The target is large ribosomal subunit protein uL16.

Target sequence: MLLPKRTKFRKQFRGRMTGDAKGGDYVAFGDYGLIAMEPAWIKSNQIEACRIVMSRHFRRGGKIYIRIFPDKPVTKKPAETRMGKGKGAVEYWVSVVKPGRVMFEVAGVTEEQAKEAFRLAGHKLPIQTKMVKREVYDEAQ

Starting antibody Fv, numbered sequentially along each chain: VH: QITLKESGPTLVKPTQTLTLTCTFSGFSLTNKQVGVSWIRQPPGKALEWLASIGFEDKKSYNPSLKSRLTVTKDTSKNQVVLTMTNMDPVDTATYYCARFYDGYFDYWGQGTLVTVSS VL: DIQMTQSPSSLSTSVGDRVTITCRASQDLYNILAWYQQKPGKAPKLLIYDATTLQSGVASRFSGSGSGTDFTFTISSLQPEDVATYFCQQSLKKPYTFGQGTKLEIK

Predicted structure:
């Protein structure tokens, strides 16, 4: 499970670094993308589960891009109302997603392989998802 | 065979609460991709999505109407119930329930016209 | 909210003619768009989903194309039973929104 520093994570997870407009609303790196259809907090272990099931389906072929990063810490308790020392520790990390967010992309696989991989990955997520294909723009002359 | 049918009052006075029931058959709400939705159509106007309810009692509402809407289900009776408070004449419309499958409304009830007038 | 704009708002053509209806979204939908047919006094019927995929049991003269923000619905050869209002619907973001409809009539 990845628990990255922000700078290093950005390089390693490598979404398109574009974005201020919450980049990841389009398929940028792969041929196919898996988008969120509902808002959710996606836990880091859910992201890893998706990666594993897709990698297994491809038999380590193709390439998987993870476009979401679990940068929001979630704590298990407020210390203020309890006698505790060791105030609320980070219990897990989440990525906040909204509908339309590209969460994963894949390349170097057939459409049938991508569809099945994304179906398997979707079962690991707490929300509905859909596969989309990289948009090819017609060039205006 | 998948069917849905709306039932409830056809005439409601302003400020009253509308309660509509959708009775469906031929599918269940046990699949993550399946839900039942309410959509309305004012006479001569575009369809407007109101609410959806699905797997594990997940609910969603049109934000413009969220404070007035409640959707619930009774899986033992294959029913979904829509409640809409504070009805107004502009809410006069045909109200449909539809199966929401994988992002789209693939089966619709016949609809029920609800008129809101004094 | 994602606005859906259809063109034309109404259309009158002859049996056998090719019919083309367009739908423009205010945001990129990828392919997450559907087309519906609504005959007078009836509930809508899903014809096409994911922009191009024909729903089971729907006649092959109906087709859809496009992606992103610009989508096209086509009837290759108009039949008398195709008199209806046609509309698009996006399912990418809530609230799910519909086009205002295109009323199709026969001359």
């Amino acid at each position: 499970m990845l628990l990255p520093k922000r700078t290093k994570f950005r390089k390693q997870f490598r979404g398109r670094m574009t974005g201020d407009a919450k980049g990841g609303d389009y398929v940028a790196f792969g041929d196919y993308g898996l988008i969120a259809m509902e808002p959710a907090w996606i836990k880091s272990n859910q992201i890893e589960a998706c990666r594993i099931v897709m990698s297994r389906h491809f038999r380590r072929g193709g390439k998987i891009y993870i476009r979401i990063f679990p940068d929001k810490p979630v704590t298990k308790k407020p210390a203020e109302t309890r006698m505790g020392k060791g105030k609320g520790a980070v219990e897990y990390w989440v990525s906040v997603v909204k509908p339309g967010r590209v969460m994963f992309e894949v390349a170097g696989v057939t459409e049938e392989q991508a569809k099945e991989a994304f179906r398997l990955a979707g079962h690991k997520l707490p929300i509905q998802t859909k596969m989309v294909k990289r948009e090819v723009y017609d060039e205006a002359q | 065979q998948i069917t849905l049918k709306e039932s409830g009052p056809t005439l409601v006075k302003p400020t009253q609460t509308l309660t509509l029931t959708c009775t469906f058959s031929g599918f269940s709400l046990t699949n993550k991709q399946v839900g039942v939705s309410w959509i309305r159509q004012p006479p001569g106007k575009a369809l407007e999505w109101l609410a959806s309810i699905g797997f594990e009692d997940k609910k969603s509402y049109n934000p413009s109407l969220k404070s007035r809407l409640t959707v619930t289900k009774d899986t033992s009776k294959n029913q979904v119930v829509l409640t809409m408070t504070n009805m107004d004449p502009v809410d006069t419309a045909t109200y449909y329930c539809a199966r929401f499958y994988d992002g789209y409304f693939d089966y619709w009830g016949q609809g029920t016209l609800v008129t809101v007038s004094s | 909210d994602i606005q859906m704009t259809q063109s034309p708002s109404s259309l009158s053509t002859s049996v056998g003619d090719r019919v083309t209806i367009t739908c423009r979204a205010s945001q990129d939908l990828y392919n997450i768009l559907a087309w519906y047919q609504q005959k007078p006094g009836k509930a809508p019927k899903l014809l096409i989903y994911d922009a191009t995929t024909l729903q089971s049991g729907v006649a092959s003269r109906f087709s859809g194309s496009g992606s992103g923000t610009d989508f096209t619905f086509t009837i290759s050869s108009l039949q008398p039973e195709d008199v209806a209002t046609y509309f698009c619907q996006q399912s990418l973001k809530k609230p799910y929104t519909f086009g205002q409809g295109t009323k199709l009539e026969i001359k």

Nothing here is measured: all structures and outcomes are computed predictions.

## Heavy p.Lys32Val

Problem: What happens when heavy p.Lys32Val replaces a long, charged side chain in CDR-H1 with a short, hydrophobic one?

Solution: Predicted binding is weaker, so the starting design remains the incumbent, the best so far. The lysine hydrogen-bonds to the backbone of target Leu125 and Ile127 and lies against Ile127 and Gln128. The mutant cannot be placed reliably, perhaps because valine has neither the reach nor the amino group for those bonds.

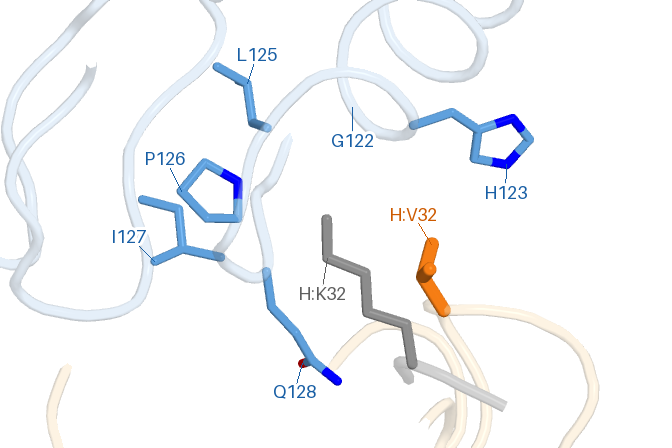
Heavy p.Lys32Val, with the old side chain in gray, the new one in orange and target residues Gly122, His123 and Leu125 to Gln128 in blue. In every panel, a dashed line is a polar contact in that particular model; the text counts only contacts that most of the models share.

## Heavy p.Gly103Gln

Problem: How does adding a side chain to CDR-H3, through heavy p.Gly103Gln, affect the complex?

Solution: The mutant is predicted to bind better and becomes the incumbent. Glycine has no consistent contact with the target, whereas glutamine rests against target Met37 and Lys130. It probably fills space that was going unused.

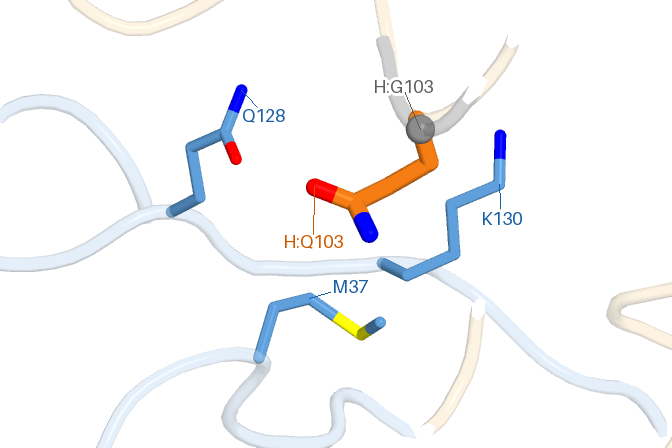
Heavy p.Gly103Gln with target Met37, Gln128 and Lys130.

## Light p.Asn31Gly

Problem: What does removing a side chain from CDR-L1 do, as in light p.Asn31Gly?

Solution: It is predicted to destabilize the complex, and asparagine stays. Asparagine only grazes target Met131 and Val132, and glycine makes no lasting contact. Elsewhere, light Tyr30 loses its hydrogen bond to the backbone of target Asp25, and heavy Lys32 its packing against target Ile127. A more flexible loop may explain these wider shifts.

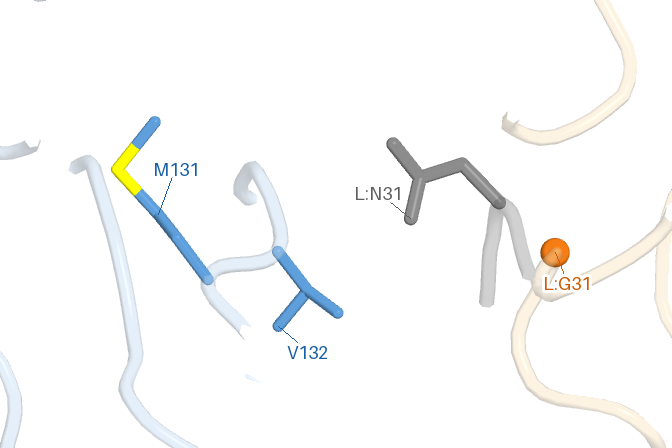
Light p.Asn31Gly with target Met131 and Val132.

## Heavy p.Lys32His

Problem: Heavy p.Lys32His puts a polar ring into CDR-H1. How does it compare with lysine?

Solution: This mutant is a poorer predicted binder and is set aside. In the incumbent, lysine hydrogen-bonds to the backbone of target Gly122, Leu125 and Ile127, while histidine simply leans on target Pro126. A flexible, positively charged tip seems to suit these backbone carbonyls better than a shorter, mostly neutral ring.

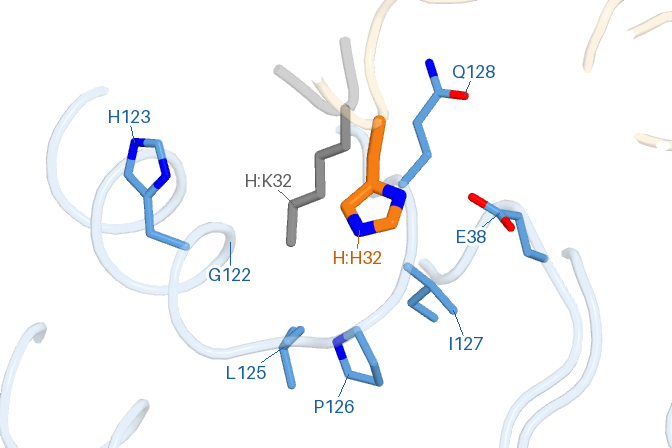
Heavy p.Lys32His with target residues including Gly122, Leu125, Pro126 and Ile127.

## Heavy p.Tyr104Arg

Problem: What follows when heavy p.Tyr104Arg trades an aromatic ring in CDR-H3 for a positive charge?

Solution: Predicted binding is stronger, and the mutation joins the incumbent. Tyrosine only brushes target Lys130. Arginine puts its charge near that same lysine, an arrangement that would normally repel, so the contacts do not explain the gain.

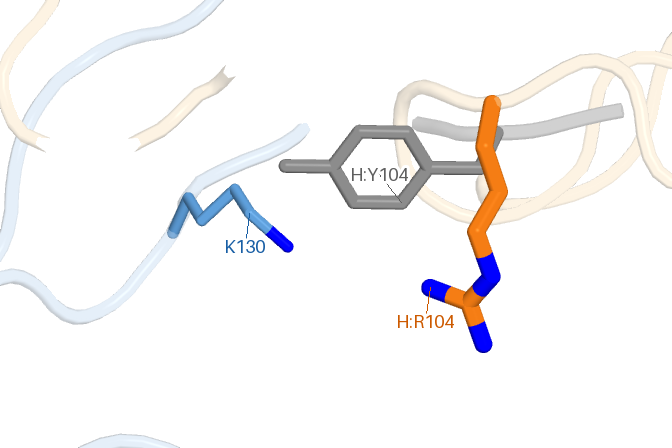
Heavy p.Tyr104Arg with target Lys130.

## Heavy p.Gly35Arg

Problem: Heavy p.Gly35Arg turns the smallest residue into one of the largest. How does that play out in CDR-H1?

Solution: By the model, the mutant is far less likely to bind, and glycine is kept. Arginine forms a salt bridge with target Glu38 where glycine has no regular partner, but light Tyr30 loses its packing against target Gly100. The added bulk may disturb the fit by more than the salt bridge repays.

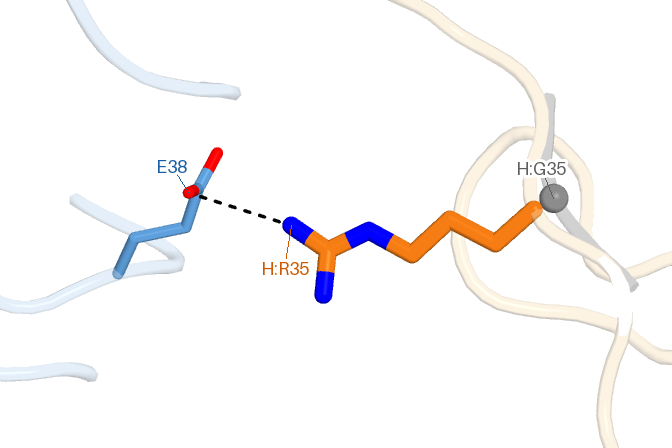
Heavy p.Gly35Arg with target Glu38.

## Light p.Leu92Thr

Problem: How does CDR-L3 fare with the smaller, more polar side chain of light p.Leu92Thr?

Solution: The mutant is predicted to bind worse, leaving the incumbent in place. Leucine skims target Ile35, Met37, Pro99 and Gly100, while threonine keeps only a faint touch on Met37. Although heavy Asp102 gains a backbone hydrogen bond to target Lys130, covering less of this largely nonpolar patch appears to matter more.

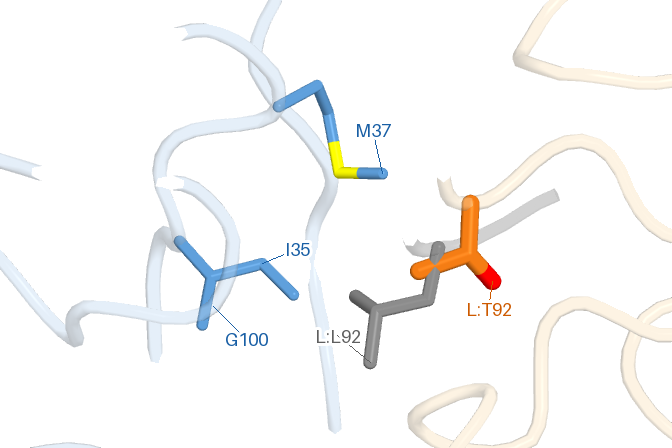
Light p.Leu92Thr with target Ile35, Met37 and Gly100.

## Light p.Asp50Gly

Problem: What is the effect of light p.Asp50Gly, which removes an acidic side chain from CDR-L2?

Solution: Predicted binding is much weaker, so aspartate remains. It forms a salt bridge with target Lys130, and with glycine in its place the model finds no convincing arrangement of the complex. Losing the charge pair is the likely cause, though a looser loop could contribute.

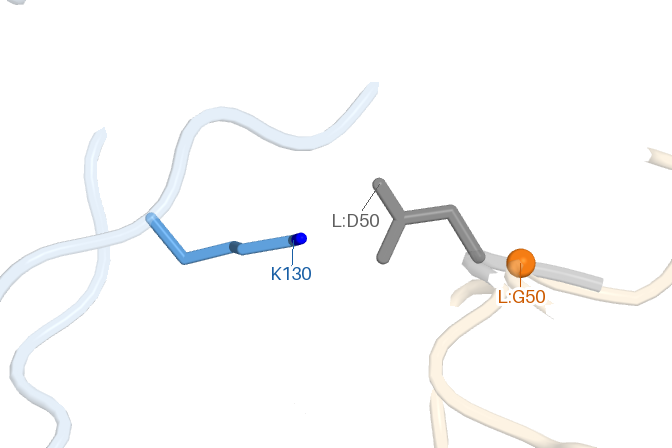
Light p.Asp50Gly with target Lys130.

## Light p.Tyr30Ile

Problem: Light p.Tyr30Ile exchanges a CDR-L1 aromatic ring for a branched aliphatic side chain. Which way does the prediction go?

Solution: The mutant is a better predicted binder and takes over as the incumbent. Tyrosine hydrogen-bonds to the backbone of target Asp25, Tyr26 and Gly100 and sits against those residues, Ile35 and Val132. Isoleucine gives all this up and settles against target Tyr137.

Meanwhile, light Leu92 closes in on target Pro99 and heavy Asp102 gains a backbone hydrogen bond to target Lys130, while heavy Gln103 stops packing against that lysine. The smaller residue may let the whole Fv seat more comfortably.

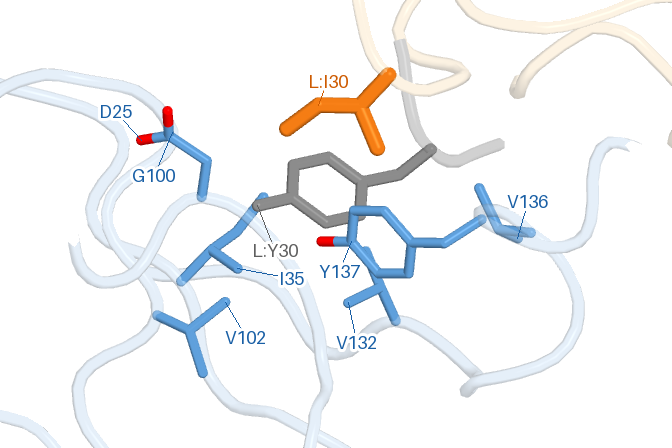
Light p.Tyr30Ile with target residues including Asp25, Ile35, Gly100, Val132 and Tyr137.

## Heavy p.Arg104Asp

Problem: What does reversing a charge in CDR-H3 do, through heavy p.Arg104Asp?

Solution: It is predicted to destabilize the complex severely, and arginine is retained. Arginine lies near the like charge of target Lys130, so an acid might seem the natural partner, yet the mutant has no dependable docked position. The contacts do not account for this. One possibility is that another acid is unwelcome where heavy Asp102 and light Asp50 already engage that lysine.

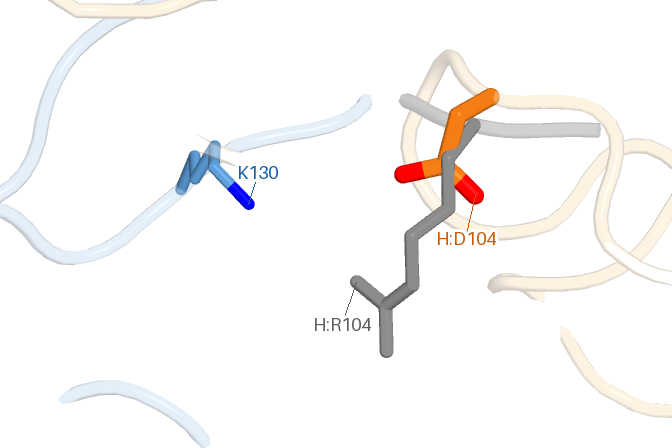
Heavy p.Arg104Asp, overlaid on the incumbent's pose, with target Lys130.

## Light p.Leu92Ile

Problem: How does the complex respond when light p.Leu92Ile swaps a CDR-L3 leucine for its isomer?

Solution: Predicted binding is about the same, and the incumbent keeps leucine. Its packing against target Pro99 gives way to glancing contacts with Met37, Pro99 and Gly100. New interactions elsewhere, including a salt bridge from light Lys94 to target Glu38, bring no net benefit. Taken with the threonine mutant, this suggests that hydrophobic bulk matters more here than exact shape.

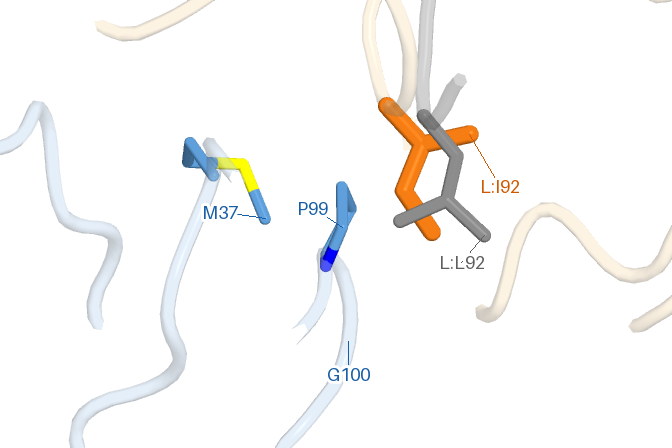
Light p.Leu92Ile with target Met37, Pro99 and Gly100.

## Heavy p.Asp102Asn

Problem: Heavy p.Asp102Asn neutralizes a CDR-H3 side chain while keeping its size. What is the result?

Solution: The mutant is predicted to bind far worse and is not carried forward. Aspartate holds target Lys130 through both a salt bridge and a backbone hydrogen bond, and with asparagine the Fv's placement becomes uncertain. Since the two residues are so alike in shape, the charge is probably what counts.

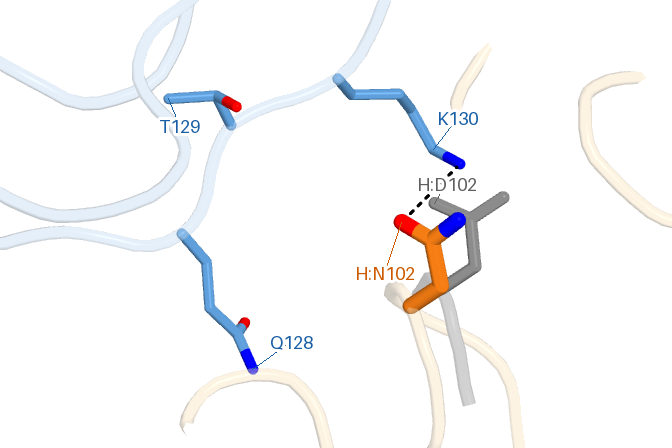
Heavy p.Asp102Asn with target Gln128, Thr129 and Lys130.

## Light p.Ser91Lys

Problem: What comes of putting a long, basic side chain into CDR-L3 with light p.Ser91Lys?

Solution: The model makes this mutant much less likely to bind, so serine stays. Serine makes only slight contact with target Met37, and the mutant yields no trustworthy complex to inspect. Lysine may be too large for the site, or its charge may be poorly accommodated.

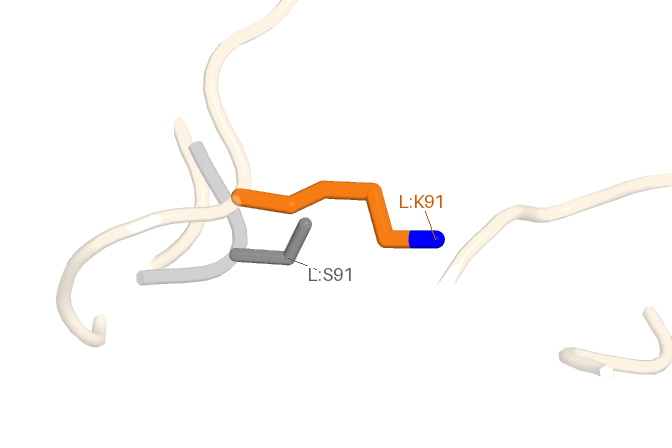
Light p.Ser91Lys, with no target residue near enough to be drawn.

## Heavy p.Lys32Phe

Problem: How does a large, nonpolar ring perform in CDR-H1, as in heavy p.Lys32Phe?

Solution: It makes a far poorer predicted binder, and the incumbent stands. Lysine now hydrogen-bonds to the backbone of target Gly122 and Leu125, which a phenylalanine side chain cannot do, and no clear binding mode emerges for the mutant. Valine, histidine and phenylalanine together suggest that this site needs a long, charged hydrogen-bond donor.

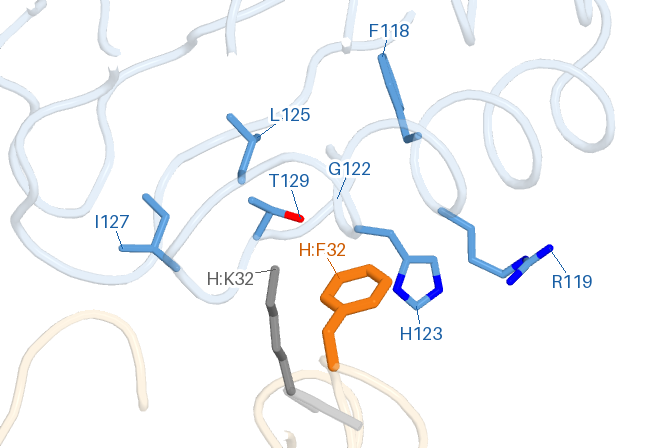
Heavy p.Lys32Phe with target residues including Gly122, His123, Leu125 and Ile127.

## Heavy p.Lys58Phe

Problem: What happens when heavy p.Lys58Phe replaces a basic residue in CDR-H2 with an aromatic one?

Solution: Predicted binding weakens sharply, and lysine is kept. It forms a salt bridge with target Glu38, whereas the model cannot settle on a position for the mutant. An uncharged ring presumably has little to offer that acidic partner.

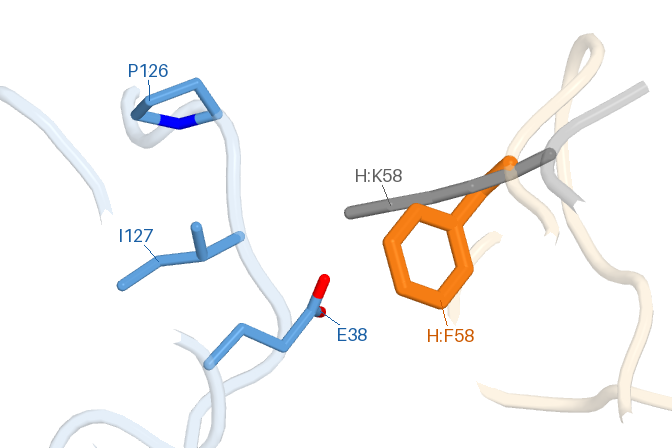
Heavy p.Lys58Phe with target Glu38, Pro126 and Ile127.

## What uL16 wants from a binder

The best design carries heavy p.Gly103Gln, heavy p.Tyr104Arg and light p.Tyr30Ile. It is predicted to bind far better than the starting Fv, with a confidently modelled interface.

Final sequence: VH: QITLKESGPTLVKPTQTLTLTCTFSGFSLTNKQVGVSWIRQPPGKALEWLASIGFEDKKSYNPSLKSRLTVTKDTSKNQVVLTMTNMDPVDTATYYCARFYDQRFDYWGQGTLVTVSS VL: DIQMTQSPSSLSTSVGDRVTITCRASQDLINILAWYQQKPGKAPKLLIYDATTLQSGVASRFSGSGSGTDFTFTISSLQPEDVATYFCQQSLKKPYTFGQGTKLEIK

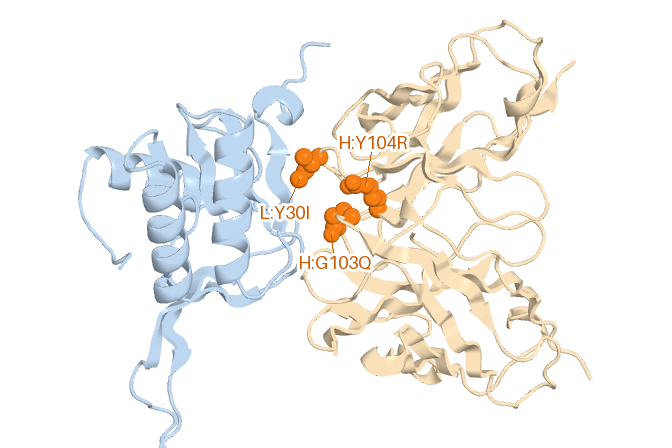
The final complex, with the target in pale blue, the binder in pale orange and the side chains that differ from the start as orange spheres.

Above all, the predictions favor well-placed charges. Target Lys130 is best served by acids at both heavy 102 and light 50, and target Glu38 by lysine at heavy 58. At heavy 32, lysine reaches the backbone of target Gly122 and Leu125 and outperforms every replacement tried.

Around these anchors, the model prefers glutamine at heavy 103, which in the final complex lies against target Met37 and hydrogen-bonds to Gln128. It favors aliphatic side chains on the light chain: isoleucine at 30 against target Tyr137, and leucine or isoleucine at 92 near target Pro99. Light Asn31, which ends up against target Val136, is worth keeping. Arginine is the preferred residue of those tried at heavy 104, for reasons the contacts leave open. Light Ile32 and framework Ser67 also meet the target, but their importance is untested.

The predictions argue against neutralizing the charged anchors, placing an acid at heavy 104, shrinking light 31 or 92, and putting long, basic side chains in place of heavy Gly35 or light Ser91, even where a new salt bridge is on offer.